# Antibody Fv variants against a DUF1828 domain-containing protein

The target was a DUF1828 domain-containing protein from Lactobacillales.

Target sequence: MNIEVIQTDALDELNDMMAFWYLPDEKIISDDGWTYHEVYEETPQTEELAIRCCERFFCEFYQAEKEFIYRLKDNEDKETGITRLIQAITMFNTLYFK

Starting Fv, numbered sequentially along each chain: VH: EVQLVQSGAEVKKPGASVKVSCKASGYTSKIYTIHWVRQAPGQGLEWIGGINTFSGRAFYRRKFQGRVTMTADTSTSTVYMELSSLRSEDTAVYYCARFAYPPYDPRDYWGQGTLVTVSS VL: DVQVTQSPSSLSASVGDRVTITCRSSQSLVYYYGINVLSWYLHKPGKAPQLLIYEASNRASGVPDRFSGSGSGTDFTLTISSLQPEDFATYYCQQGLDSPLTFGQGTKVEIK

The predicted pose of the binder on its target:
Amino acid sequence: MNIEVIQTDALDELNDMMAFWYLPDEKIISDDGWTYHEVYEETPQTEELAIRCCERFFCEFYQAEKEFIYRLKDNEDKETGITRLIQAITMFNTLYFK
Amino acid sequence: EVQLVQSGAEVKKPGASVKVSCKASGYTSKIYTIHWVRQAPGQGLEWIGGINTFSGRAFYRRKFQGRVTMTADTSTSTVYMELSSLRSEDTAVYYCARFAYPPYDPRDYWGQGTLVTVSS
Amino acid sequence: DVQVTQSPSSLSASVGDRVTITCRSSQSLVYYYGINVLSWYLHKPGKAPQLLIYEASNRASGVPDRFSGSGSGTDFTLTISSLQPEDFATYYCQQGLDSPLTFGQGTKVEIK
């Protein structure tokens, strides 16, 4: 299984640059749980917020491992998935951390 | 082929701690979460928690919070589970596992189990 | 937390019988794209658990055709179409949707 690390210029709520896994064979981009790991208290409401933020940008919140994921469609450019994942995470961070 | 090999059986007294190792061998390029499951005598399977081997983030069932610590040593491909303040009801076979991740690998992998006996 | 409950807790059957075990979840196990994150395991004393079914209905590699899974949402079924002597074991369902991951209490299958 091949894994590529994608370093982005997008900033999280701590002004650290976001980085993602890209799994080209699986066509998945993931934050490896970094975003959800930063929450102060994991509650059903926090989890629901992550789910809703992901749904808005066609991402997934993988609840078993608390990851923000994007699944690339056939022939979809990975840059589209990176953008959508940044949008979902940024929305979550904005709404959670205010 | 992936194999998970655990450390040997342990006998402990109440109040002690135990640290069980789980070493991966034959691995492909990805290990991302190792889970721990136990079975006490006459009981079913009980999930304890897991550790994401890339981030090092561990997550635990609430029942074990404060008594369990999971760590990963990527240089040796080994994960550890330490359970403290042992009680007799912690007597069980402890398994490490990598559950199926259907987007890539629909197979699961389990260690052979480690018997931990807690007795006075 | 998501709980899963099996029925029956135990059963006795003869070789060749059709066996059905049910698993009910306290919450829907439907993930994105209609995937039901429910697994079935076989467990024999002294052995590691063996995956039989993943995503409710997919047979794991090397698992005989007599094992099948069905169901969706909150209600799931493991079927053994013709019980064999080596199928004497305890069977567990497990939800993999949300942490903490949880197992059913188990169904012990005894051969008459």

All structures and binding outcomes were computational predictions, and none was measured.

## Heavy-chain Y101->S

Heavy-chain Y101, in CDR-H3, rested against target Y62 in the starting design. Under Y101->S, predicted affinity rose sharply, and this candidate became the baseline. The serine only grazed Y62, while heavy-chain Y104 gained contact with target I69 and heavy-chain K30 left target M1. The bulky tyrosine may have kept the loop from settling against the target's strands.

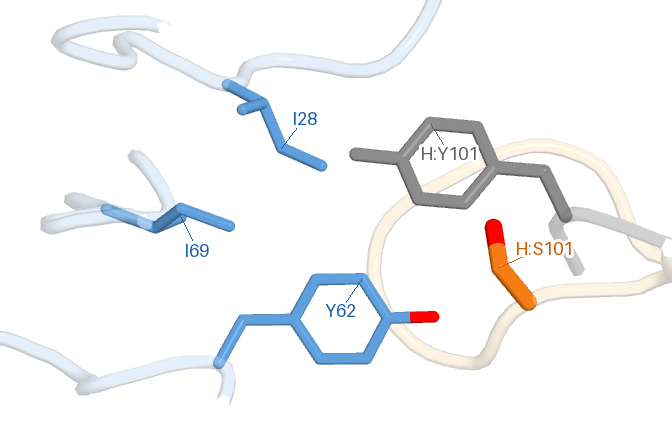
Heavy-chain Y101->S, with the old side chain in gray, the new one in orange and target I28, Y62 and I69 in blue. In every panel, a dashed line is a polar contact in that particular model; the text counts only contacts that most of the models share.

## Light-chain L97->S

Light-chain L97, in CDR-L3, shared a backbone-to-backbone hydrogen bond with target A64. With L97->S, the binder was expected to bind far less tightly, and leucine was retained. No reliable pose emerged. Serine could in principle form the same backbone bond, so the leucine side chain may have been needed to support the loop.

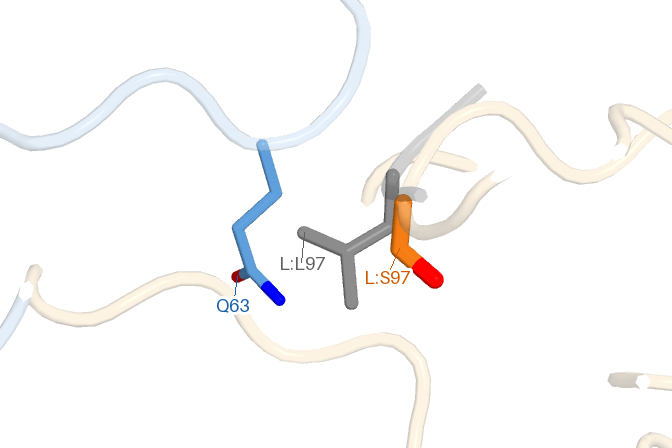
Light-chain L97->S, superimposed on the earlier design's pose, beside target Q63.

## Heavy-chain K30->T/P103->V

Heavy-chain K30, in CDR-H1, had no persistent target contact in the baseline, while P103, in CDR-H3, lay against target Y62 and I69. Variant K30->T/P103->V showed increased predicted affinity, and both mutations were carried forward.

V103 kept the proline's contacts and added target I28, whereas T30 only brushed target M1 and I3. Heavy-chain S101 gained a hydrogen bond to target Y62, and heavy-chain Y104 lost target I69. Valine plausibly suited this hydrophobic patch, but neither mutation was tested alone.

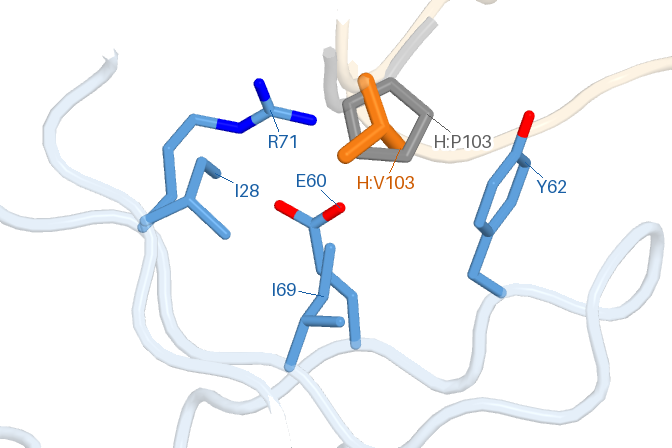
Heavy-chain P103->V among target I28, E60, Y62, I69 and R71.

## Light-chain L97->F

Light-chain L97 now touched target Q63 as well as bonding to the A64 backbone. With L97->F, the modelled binder appeared to bind about as tightly, and the baseline stood. Phenylalanine preserved both interactions, heavy-chain F54 reached target V5, and light-chain D98 gained a hydrogen bond to target Q63. Taken with the serine result, this suggested that the position needed hydrophobic bulk more than a particular shape.

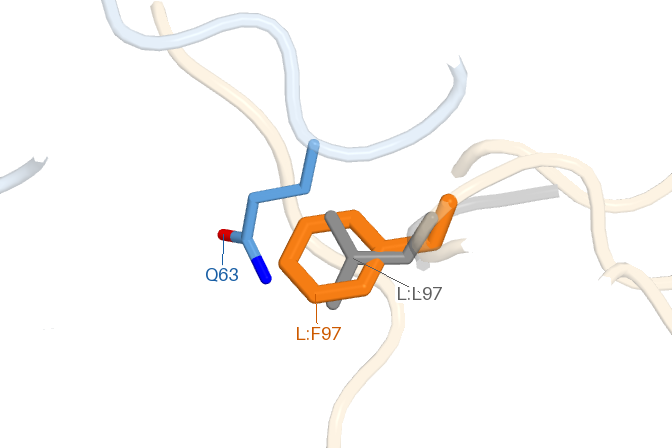
Light-chain L97->F beside target Q63.

## Heavy-chain N52->R

Heavy-chain N52, in CDR-H2, formed a hydrogen bond with target D32. Under N52->R, computed affinity moved upward, and the mutation joined the baseline. The arginine lay against D32 and made salt bridges with target D32, E65 and E67, while heavy-chain Y32 gained contact with target E26. A long, positively charged side chain probably complemented this acidic cluster better than the short, neutral asparagine.

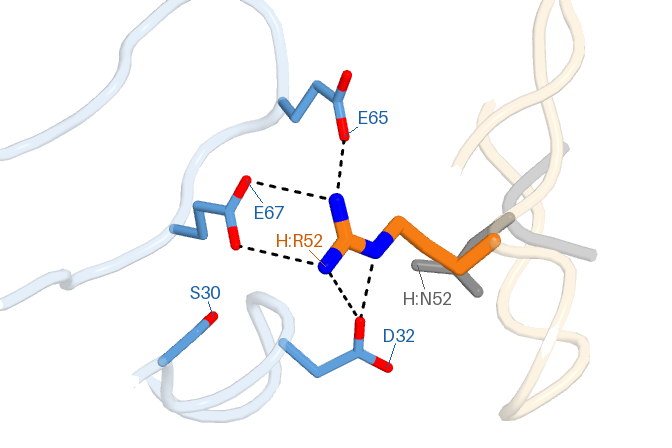
Heavy-chain N52->R with target S30, D32, E65 and E67.

## Heavy-chain S29->Q/V103->I

Heavy-chain S29, in CDR-H1, touched target M1, and heavy-chain V103 touched target Y62 and I69. With S29->Q/V103->I, the binder was expected to bind about as tightly, so neither mutation was kept. Q29 had no stable target contact, while I103 held the valine's contacts and extended to target R71. The two changes could have been individually neutral or could have offset each other.

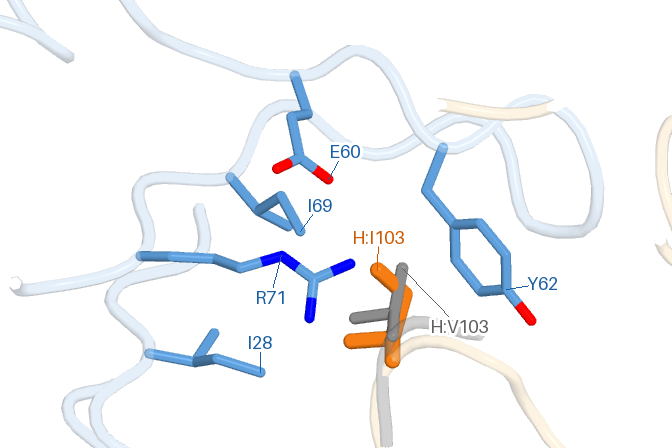
Heavy-chain V103->I among target I28, E60, Y62, I69 and R71.

## Light-chain L101->I

Light-chain L101, in CDR-L3, sat against target A64. Variant L101->I roughly matched the baseline in predicted affinity and was not adopted. Isoleucine scarcely reached A64, and light-chain S99 lost its backbone hydrogen bond to target K66. In possible compensation, heavy-chain F54 met target M1, and the backbone of heavy-chain V103 bonded to target R71.

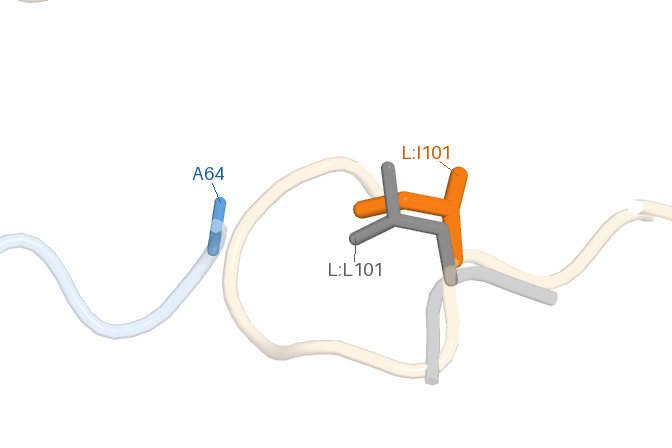
Light-chain L101->I beside target A64.

## Heavy-chain Y32->H

Heavy-chain Y32, in CDR-H1, contacted target I3, L23 and E26, with a hydrogen bond to E26. With Y32->H, the binder appeared in the prediction to hold the target about as tightly, and tyrosine stayed. Histidine, a smaller polar ring, lost I3 but kept the other interactions, which may have sufficed. Elsewhere in the heavy chain, F54 gained target M1, the V103 backbone bonded to target R71, and Y104 lost target L23.

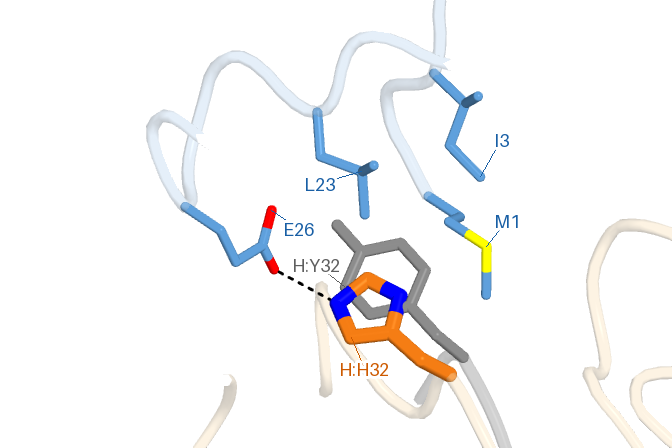
Heavy-chain Y32->H with target M1, I3, L23 and E26.

## Heavy-chain R57->V

Heavy-chain R57, in CDR-H2, hydrogen-bonded to the backbone of target D32 and E65 and lay along target G33 and W34. Under R57->V, predicted affinity moved downward, and arginine was retained. Valine made no lasting target contact, and heavy-chain Y32 lost its packing against target E26. The short, nonpolar side chain presumably lacked the reach and the hydrogen-bond donors to link the two target loops.

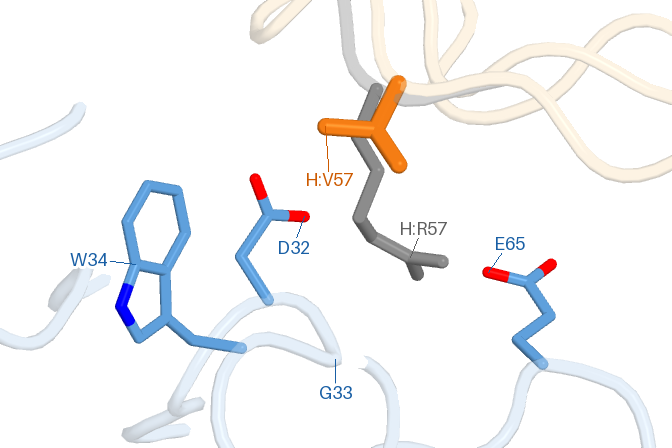
Heavy-chain R57->V with target D32, G33, W34 and E65.

## Heavy-chain S101->D

Heavy-chain S101 formed a hydrogen bond with target Y62. With S101->D, binding was expected to be about as tight, and serine remained. Aspartate only skimmed Y62. Light-chain S99 lost hydrogen bonds to target A64 and K66, while the heavy-chain V103 backbone gained one to target R71. The earlier benefit of replacing tyrosine therefore probably came from reduced bulk rather than from a bond specific to serine.

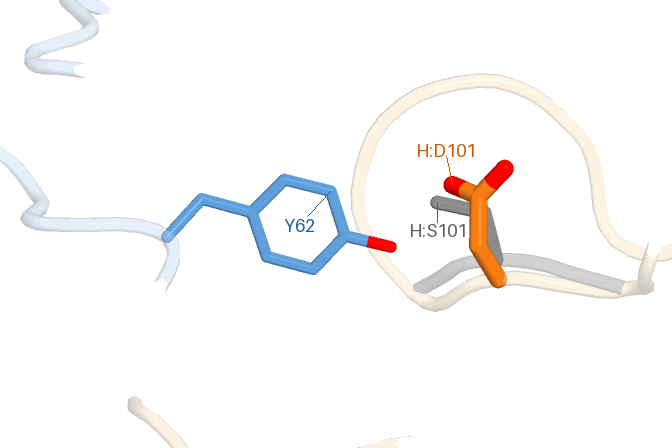
Heavy-chain S101->D beside target Y62.

## Light-chain Y31->K/D98->K

Light-chain Y31, in CDR-L1, hydrogen-bonded to target E60 and nestled against E60, Y62 and Q63. Light-chain D98, in CDR-L3, touched target Q63 and formed a salt bridge with target K66, although it lay near the like-charged target E47. Variant Y31->K/D98->K showed greatly decreased predicted affinity and was discarded.

The complex could not be modelled with confidence. Loss of the aromatic packing and repulsion from target K66 were both plausible causes, but the paired mutations could not distinguish them.

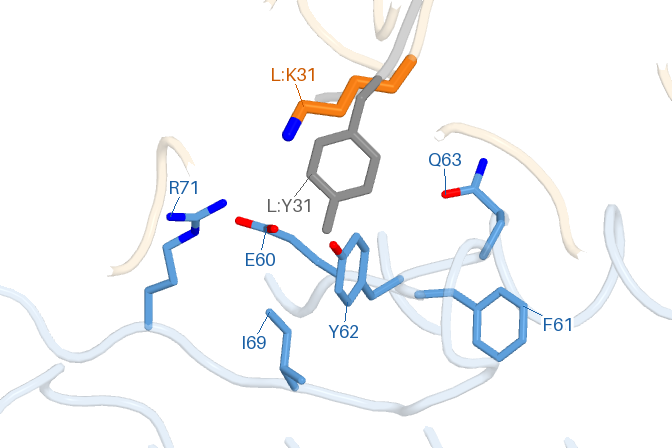
Light-chain Y31->K, superimposed on the earlier design's pose, with target E60, F61, Y62, Q63, I69 and R71.

## Heavy-chain V103->I

Heavy-chain V103, which contacted target Y62 and I69, was next mutated alone. With V103->I, the modelled binder appeared to bind about as tightly, and valine was kept. Isoleucine again added contact with target R71, to no evident benefit. This implied that heavy-chain S29->Q had also been close to neutral in the earlier pair.

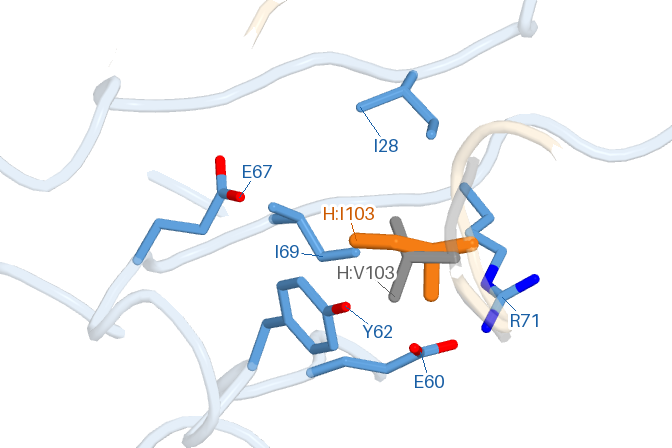
Heavy-chain V103->I among target I28, E60, Y62, E67, I69 and R71.

## Heavy-chain I31->V

Heavy-chain I31, in CDR-H1, made only glancing contact with target M1. Under I31->V, computed affinity hardly moved, and the baseline was unchanged. Valine had no consistent target contact, while heavy-chain F54 picked up M1. The position was probably too peripheral for a slightly shorter side chain to matter.

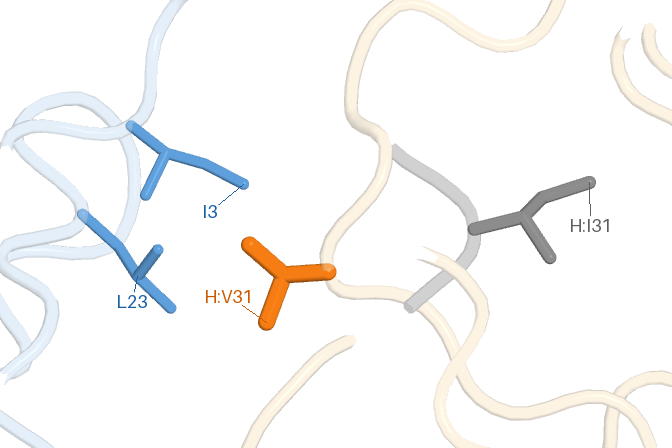
Heavy-chain I31->V, with the old binder superimposed on the new pose, near target I3 and L23.

## Heavy-chain P102->R

Heavy-chain P102, in CDR-H3, pressed against target Y62, and its backbone hydrogen-bonded to target R71. With P102->R, the binder was expected to bind less tightly, and proline was retained. The arginine made only marginal contact with R71, and light-chain Y33 lost its hydrogen bond to target E60. The mutation may have loosened the loop while bringing two positive charges together.

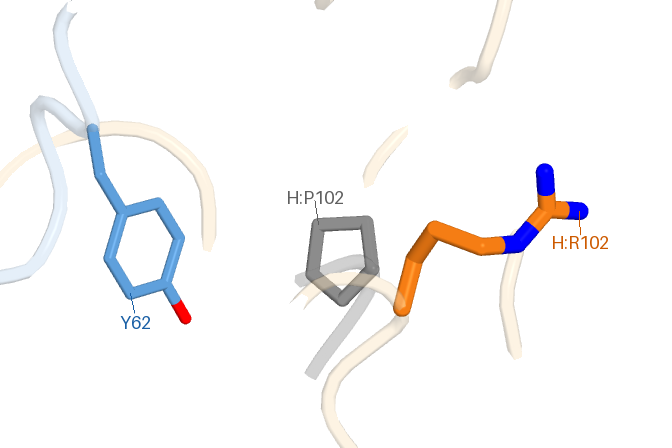
Heavy-chain P102->R beside target Y62.

## Heavy-chain Y32->L

Heavy-chain Y32 still touched target I3, L23 and E26 and hydrogen-bonded to E26. Variant Y32->L approximately matched the baseline in predicted affinity and was not carried forward. Leucine kept only the L23 contact. Together with the histidine candidate, this suggested that the contacts with I3 and E26 were dispensable.

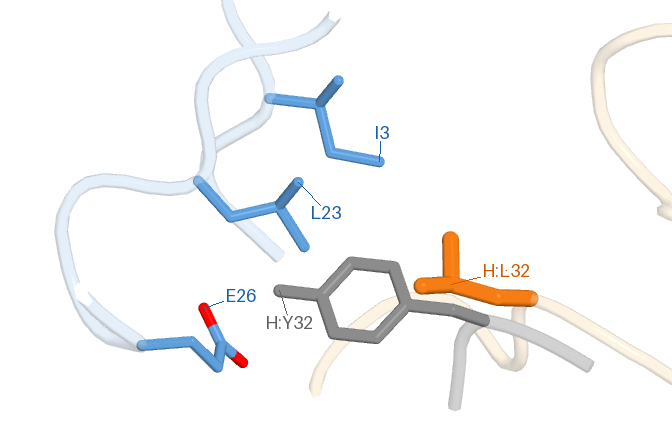
Heavy-chain Y32->L with target I3, L23 and E26.

## Heavy-chain K30->T/N52->R/Y101->S/P103->V combined

The best design overall carried these four heavy-chain mutations and an unchanged light chain. It was predicted to bind far more tightly than the starting Fv, through a confidently modelled interface.

Final sequence: VH: EVQLVQSGAEVKKPGASVKVSCKASGYTSTIYTIHWVRQAPGQGLEWIGGIRTFSGRAFYRRKFQGRVTMTADTSTSTVYMELSSLRSEDTAVYYCARFASPVYDPRDYWGQGTLVTVSS VL: DVQVTQSPSSLSASVGDRVTITCRSSQSLVYYYGINVLSWYLHKPGKAPQLLIYEASNRASGVPDRFSGSGSGTDFTLTISSLQPEDFATYYCQQGLDSPLTFGQGTKVEIK

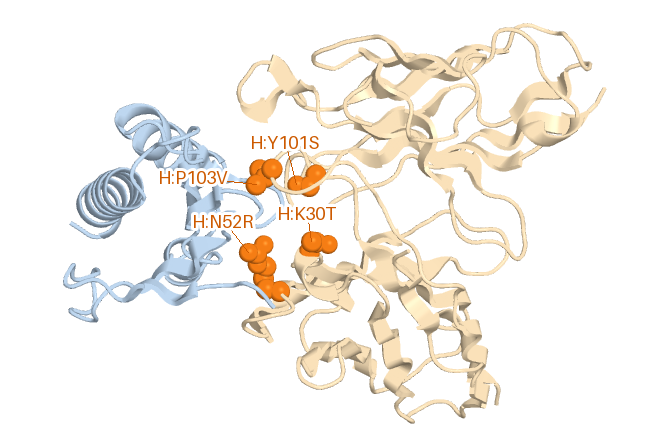
The whole final complex, with the target in pale blue, the binder in pale orange and side chains that differ from the start as orange spheres.

In the heavy chain, the predictions favored arginine at position 52, facing target D32, E65 and E67, and at position 57, reaching the backbone of the adjacent target loops. Around target Y62 and I69, they favored a small residue at heavy-chain 101 and proline at 102, with valine or isoleucine serving equally at 103. The changes tried alone at heavy-chain 31 and 32 made little difference.

In the light chain, the predictions favored a large hydrophobic residue at 97, beside target Q63 and A64. They also favored keeping light-chain Y31 against target E60 and light-chain D98 against target K66, although these were only tested together. The choices to avoid were tyrosine at heavy-chain 101, valine at heavy-chain 57, arginine at heavy-chain 102, serine at light-chain 97 and paired lysines at light-chain 31 and 98. Despite the target's many acidic residues, added positive charge improved predicted binding only where it met the acidic cluster.